Side-chain swaps in a minibinder against Nucleoredoxin-like protein 2

The surface that the binder covered on isoform 2 of Nucleoredoxin-like protein 2, from Amniota, was largely hydrophobic. It comprised strands rich in valine, leucine and aromatic residues, a helical stretch bearing phenylalanines and acidic side chains, and nearby loops. Every structure and outcome described here was computed, and none was measured.

Target sequence: MVDVLGGRRLVTREGTVVEAEVALQNKVVALYFAAGRCSPSRDFTPLLCDFYTELVSEARRPAPFEVVFVSADGSAEEMLDFMRELHGSWLALPFHDPYRQ

Starting binder, 94 residues: GNNPKGKEGPLLYIFGKKPSFDYAKMSKAELLEKILELQYKNKIFMLFLRHIARKKGYKTEKQAKKYYKDQAELAIEKYGDQIRIIIQDFLDAQ

Folding the sequences together gives this model.
Amino acid sequence: MVDVLGGRRLVTREGTVVEAEVALQNKVVALYFAAGRCSPSRDFTPLLCDFYTELVSEARRPAPFEVVFVSADGSAEEMLDFMRELHGSWLALPFHDPYRQ
Amino acid sequence: GNNPKGKEGPLLYIFGKKPSFDYAKMSKAELLEKILELQYKNKIFMLFLRHIARKKGYKTEKQAKKYYKDQAELAIEKYGDQIRIIIQDFLDAQ
Repeated sequence: MVDVLGGRRLVTREGTVVEAEVALQNKVVALYFAAGRCSPSRDFTPLLCDFYTELVSEARRPAPFEVVFVSADGSAEEMLDFMRELHGSWLALPFHDPYRQ
Repeated sequence: GNNPKGKEGPLLYIFGKKPSFDYAKMSKAELLEKILELQYKNKIFMLFLRHIARKKGYKTEKQAKKYYKDQAELAIEKYGDQIRIIIQDFLDAQ
């Protein structure tokens, strides 16, 4: 059985798969739990996106900081729509998540 | 808790590096490294609170922290056990 803790994979907003241990190495990591249908999440996400953009994406010396989105969306399509609409260029856990209801 | 429409808030949980062992058993170099990591994590969090205050038009960082905590409480009420599991997994993997 694959050890999810030791072999965890993350995805970019564009769908590229990356190794969590490599992508997160030597960074402060923030887990972002949210859902695209949730009004508070839709208000919070642009705040986080602007912050991440200033600190990492557009910074001359990007801060060692990464965001990993953990979706509470009802489907992979809702998750992707949310990411494409409001998210910054951070990472996410793949949708096949035991945290779905 | 009764949340009829499945209310949920966003939660942003910022990690620091997990310590290898007790503070009391750390070498001087390990302790200094841990202090610097905790200071950096706190700086990121404080920068985010200042960012929230600026964007929301709050007068104080305390107001931004309340907004942050109010959102997180909704997420914890709905998904607390799942959130704890994921956070622990990430801590163990660091």

At the start, the binder's first strand paired with target V29, L31 and F33. Its second helix lay against the target's helical stretch, while its third reached both that stretch and the strands. Each step was compared with the parent sequence, the best design up to that point, and all swaps were in the binder.

L11→F + Q71→N was predicted to impair binding severely. Strand residue L11 had shared a backbone hydrogen bond with target F33 and rested against it, while Q71, in the third helix, only grazed target P40 and F44. The variant could not be placed reliably, leaving the cause open.

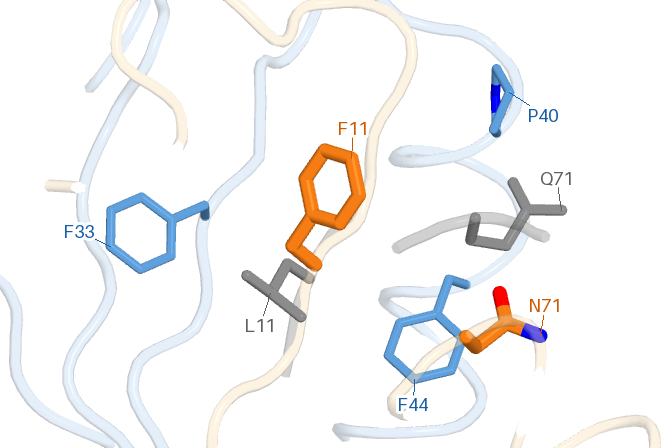
L11→F + Q71→N near target F33, P40 and F44, with old side chains in gray, new ones in orange and target residues in blue. Only one of the repeated predictions is pictured each time, with dashes for its possible hydrogen bonds; the text goes by what most predictions agree on, which may be fewer bonds.

L11→K + Y79→N also came out far behind in the prediction, with no dependable binding mode. It put a charge beside target F33 and removed the third-helix ring that had lain on target A72. Either loss of nonpolar surface could have been costly.

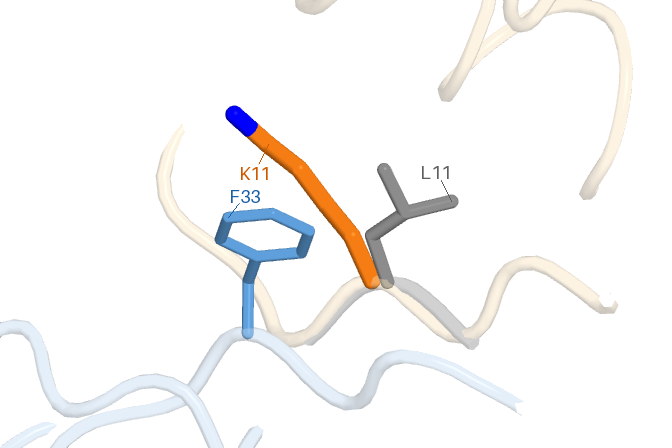
L11→K beside target F33.

R54→V + Q71→K underperformed badly in silico. Valine could not reproduce the salt bridge from R54, in the second helix, to target E54, and lysine brought a charge near nonpolar target P40 and F44. Without a trustworthy model of the complex, neither swap could be singled out.

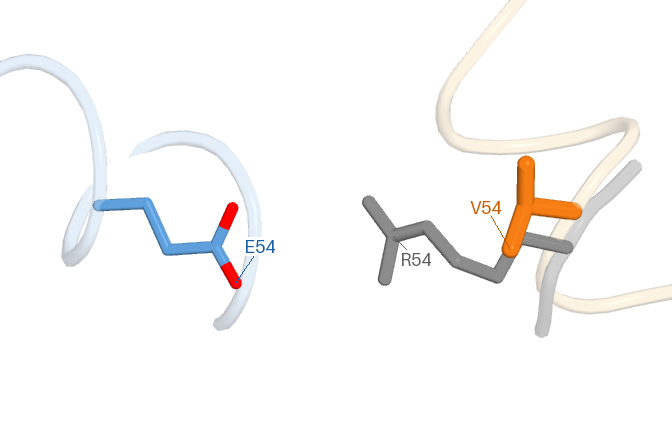
R54→V beside target E54.

L11→M + I14→E was expected to reduce affinity. Position 11 lost its hold on target F33, the light touch of I14 on target V28, V29 and A30 disappeared, and the binder shifted. A carboxylate was plausibly a poor match for that nonpolar strand.

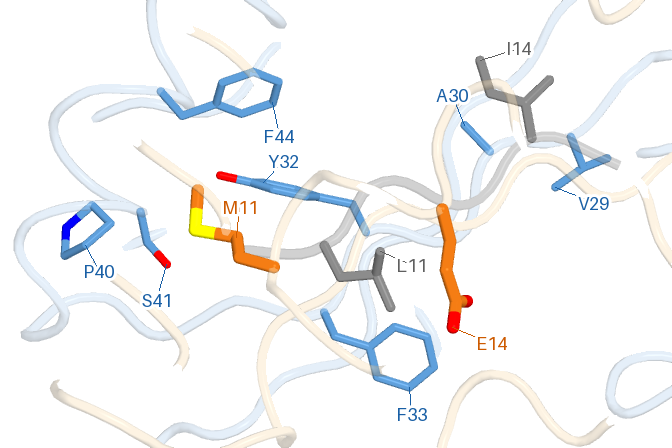
L11→M + I14→E with target V29, A30, Y32, F33, P40, S41 and F44.

With F48→L + I85→K, the binder was predicted to bind worse. From the second helix, F48 had spanned target F44, L48 and F51, whereas leucine reached only F51. Position 85 made no lasting contact in either form, so the smaller side chain at 48 was the likelier cause.

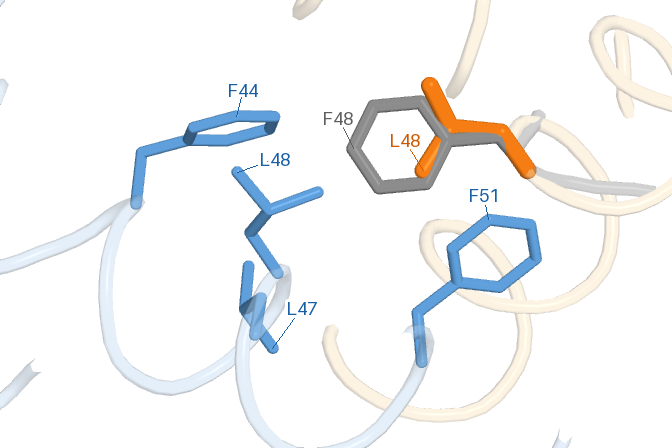
F48→L among target F44, L47, L48 and F51.

Q82→I + I87→Y, both in the third helix, came out behind in the prediction. Isoleucine kept the contact of Q82 with target Y99, but tyrosine gave up the faint contact of I87 with target L31. Binder F90 also left target L24, suggesting that packing along this helix had been disturbed.

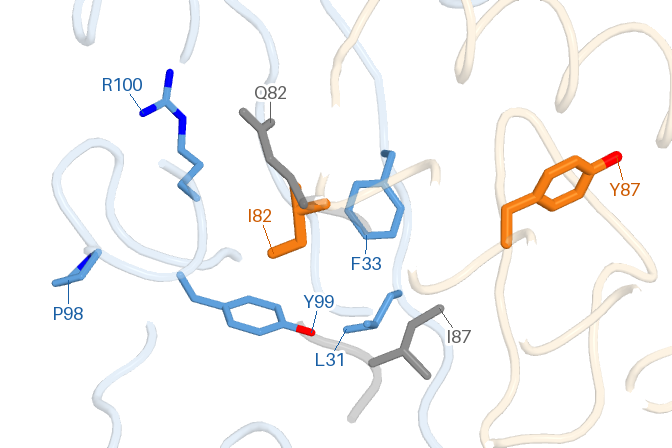
Q82→I + I87→Y with target L31, F33, P98, Y99 and R100.

E8→N + I86→F was predicted to impair binding. In the loop before the binder's strand, asparagine stayed against target C38 but lost the salt bridge to target R37. In the third helix, phenylalanine kept target Y99 but traded F33 and V70 for V4, L5 and L31. The larger ring may have crowded binder F90, which lost target L24 and L31.

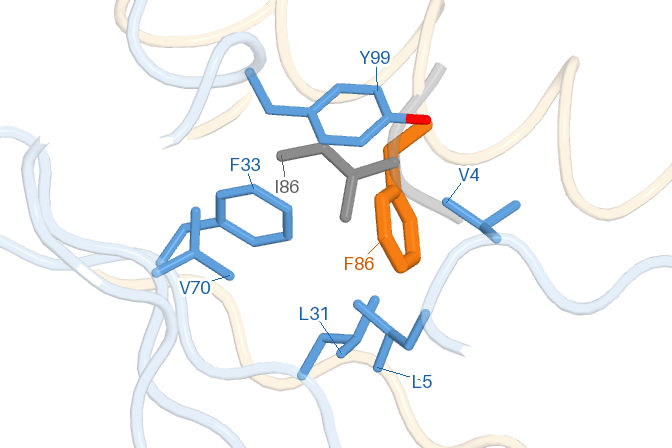
I86→F among target V4, L5, L31, F33, V70 and Y99.

L12→Y + K56→V underperformed in silico. L12 had fitted between the target's strand and helical stretch, against A30, Y32, F44 and L48, whereas tyrosine merely brushed target A30 and L31. Valine at 56, in the second helix, made firmer contact with target L47, so a poor fit of the bulky phenol at 12 seemed the better explanation.

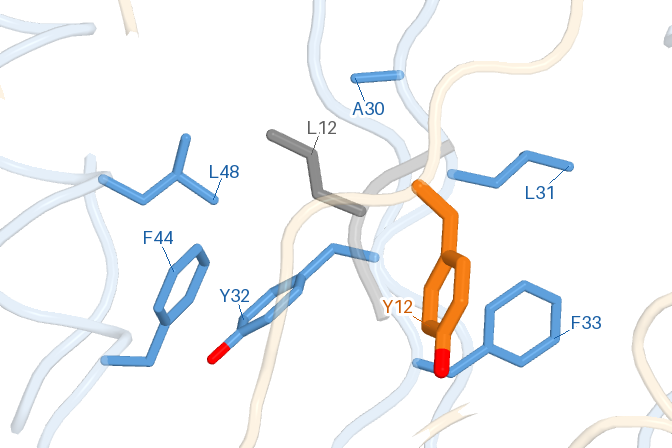
L12→Y with target A30, L31, Y32, F33, F44 and L48.

For Y67→D + I86→M, affinity was expected to fall sharply. Y67, in the third helix, had covered target F44 and L47, and aspartate held neither. Methionine retained target V70 but exchanged F33 and Y99 for L31 and L93. Both swaps thus gave up contact with target aromatic rings, a probable source of the loss.

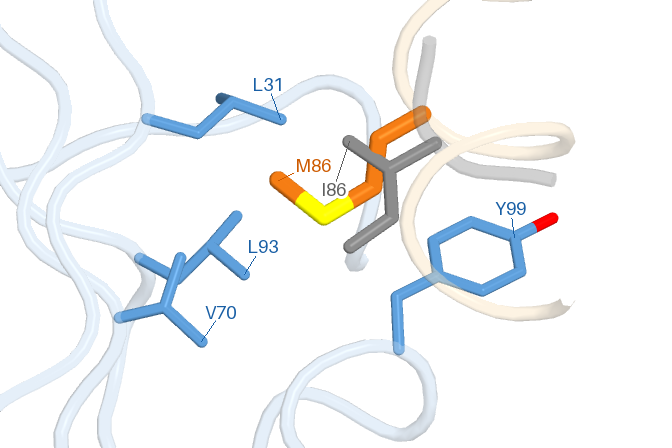
I86→M with target L31, V70, L93 and Y99, the parent binder superposed on the variant's pose.

F48→M + Q82→E was predicted to bind far worse. Like leucine earlier, methionine at 48 reached only target F51, and glutamate at 82 left target Y99 and just skimmed P98. The binder shifted, and its L12 lost target F44. Together, the two variants at 48 suggested that a broad aromatic ring suited this patch better than an aliphatic chain.

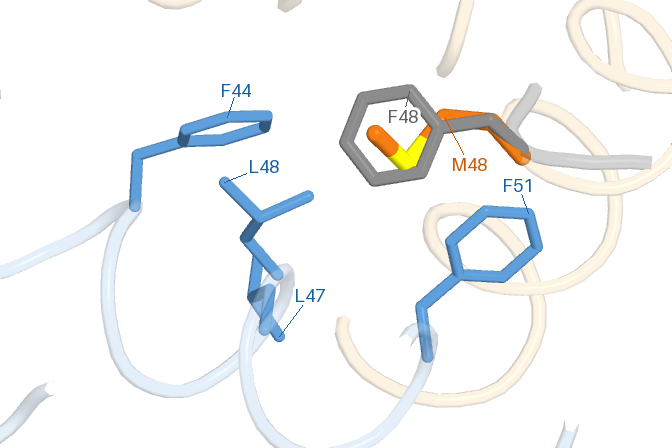
F48→M among target F44, L47, L48 and F51.

L12→H + H51→R fell far behind in the prediction. The binder adopted a different pose, in which histidine at 12 had no stable partner. Arginine at 51, in the second helix, kept target F51 and formed a salt bridge with target E54, but lost the hydrogen bonds of H51 to the backbone of target L47 and F51. As with tyrosine, a polar ring at 12 appeared ill suited to the hydrophobic pocket.

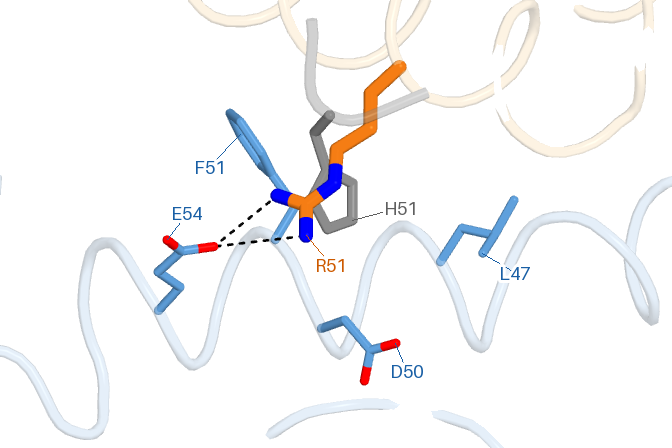
H51→R with target L47, D50, F51 and E54.

L11→I + F15→D left predicted binding about unchanged, and the parent sequence was kept. Yet the binder shifted, position 11 lost target F33, and position 15, just past the strand, lost its backbone hydrogen bond to target V29 and its packing against V29 and L31. The contacts did not explain this tolerance.

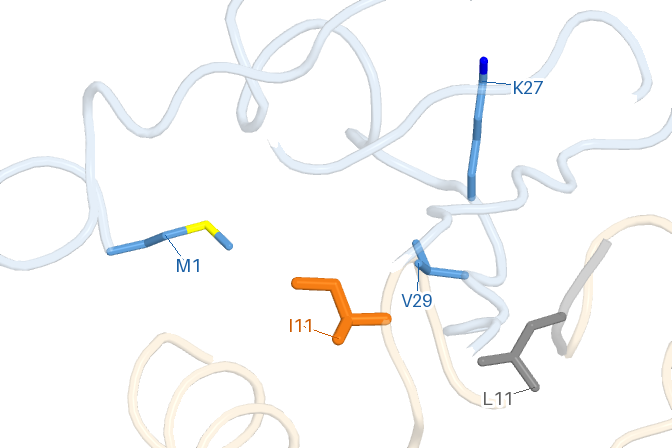
L11→I with target M1, K27 and V29, the parent binder superposed on the variant's pose.

E8→R + Q71→T was expected to reduce affinity. Arginine replaced the charge that had paired with target R37 by a like charge, and scarcely reached target C38. Threonine kept only a glancing contact with target F44, and the pose moved. Both variants at 8 had removed the acid, consistent with a benefit from negative charge there, although neither was tested alone.

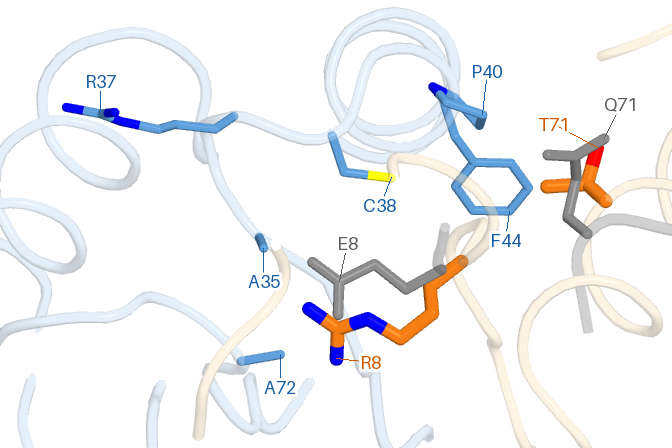
E8→R + Q71→T with target A35, R37, C38, P40, F44 and A72.

Y79→H + Q82→L was predicted to improve binding and became the parent sequence. Histidine preserved a ring against target A72, while leucine left target Y99 and lightly met F33. Elsewhere, binder I14 gained target F65, and binder I44 took up target V28 as binder Y40 released V28 and P64. The gain may have come from this repacking. Isoleucine at 82 had been part of a losing pair, so hydrophobicity there was not a sufficient explanation.

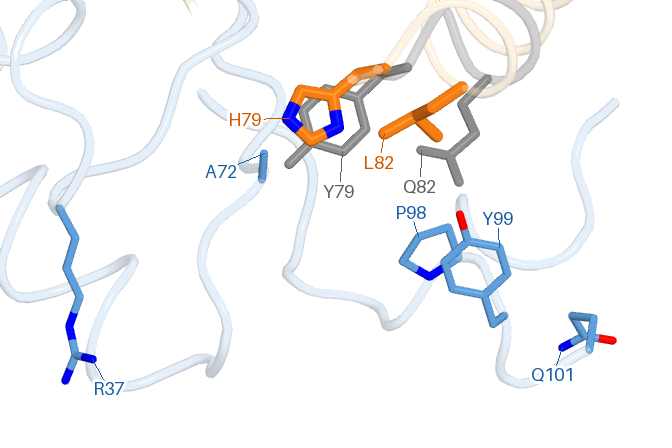
Y79→H + Q82→L with target R37, A72, P98, Y99 and Q101.

On this new parent sequence, F15→M + K17→N underperformed in silico. Methionine retained the backbone bond to target V29 and the packing against V29 and L31, and asparagine lost only a marginal contact with target N26. The clearer change was next door, where binder I14 lost target A30 and F65, which may have accounted for the decline.

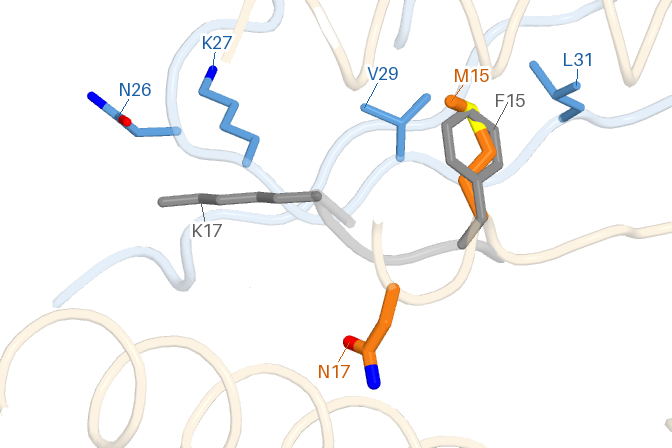
F15→M + K17→N with target N26, K27, V29 and L31.

Y13→F + A93→P was predicted to impair binding greatly. In the strand, phenylalanine kept the backbone bond to target L31 and added packing against it. Position 93 had no steady partner before or after, but proline lacks the amide hydrogen that a helix needs and may have distorted the end of the third helix. The pose shifted, separating binder L12 from target Y32, binder Y67 from target L47 and binder H79 from target A72.

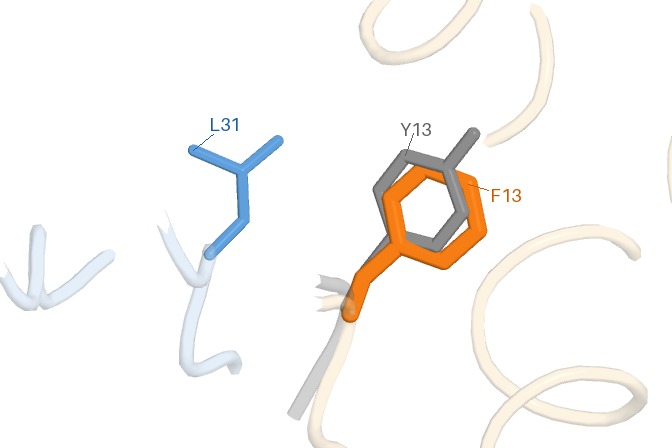
Y13→F beside target L31.

Y13→F + F90→Y came out ahead in the prediction and was carried forward. F13 again kept the backbone bond to target L31. The ring at 90, in the third helix, moved from target L24, L31 and L93 to L5 and V29, perhaps because the added hydroxyl favored another orientation. Farther away, binder K56 gained a salt bridge and binder Y67 a hydrogen bond, both with target D43, although these had also appeared in a losing variant. Y13→F was evidently tolerable, implicating proline in the preceding step, but the gain could not be assigned to either swap.

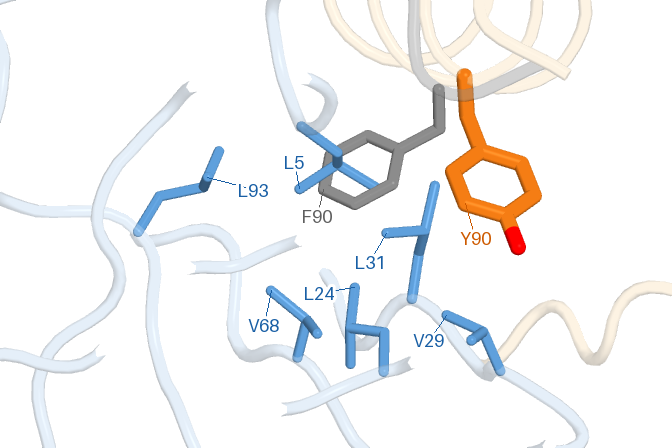
F90→Y among target L5, L24, V29, L31, V68 and L93.

The best design overall carried Y13→F + Y79→H + Q82→L + F90→Y. It was predicted to bind far better than the starting binder, with a confidently modelled interface.

Final sequence: GNNPKGKEGPLLFIFGKKPSFDYAKMSKAELLEKILELQYKNKIFMLFLRHIARKKGYKTEKQAKKYYKDQAELAIEKHGDLIRIIIQDYLDAQ

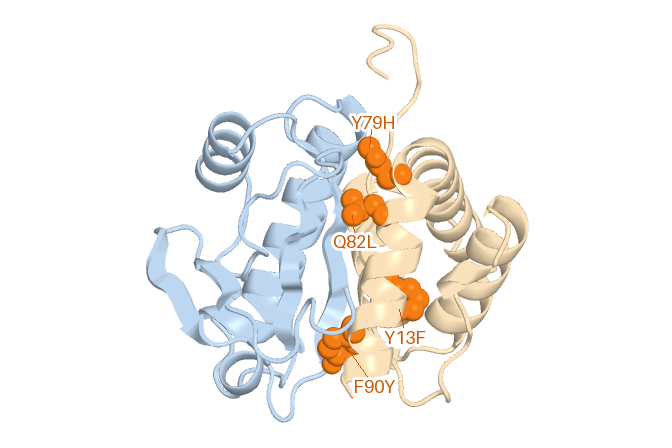
The whole final complex, with the target in pale blue, the binder in pale orange and the side chains that differ from the start as orange spheres.

The predictions favored a binder that paired its strand with target V29, L31 and F33 and covered the hydrophobic patch around target F44, L48 and F51. That patch appeared to want leucine at binder position 12 and aromatic rings at 48 and 67, supported by P10, I44, L47 and Y68. Against the target's strands, the favored binder residues were isoleucine at 14 and 86 and, as a pair, phenylalanine at 13 with tyrosine at 90. Histidine at 79, against target A72, was favored together with leucine at 82. At the polar rim, binder H51 bonded to the target backbone, and K55 and K56 met target D50 and D43. The starting salt bridges from binder E8 and R54 were absent from the final model and so seemed less central.

Because swaps came in pairs, the cautions remained inferences. The predictions disfavored polar rings at binder position 12, aliphatic replacements at 48, aspartate at 67, phenylalanine or methionine at 86, loss of the acid at 8 and proline at 93. At 11, only isoleucine stood in for leucine without a predicted loss.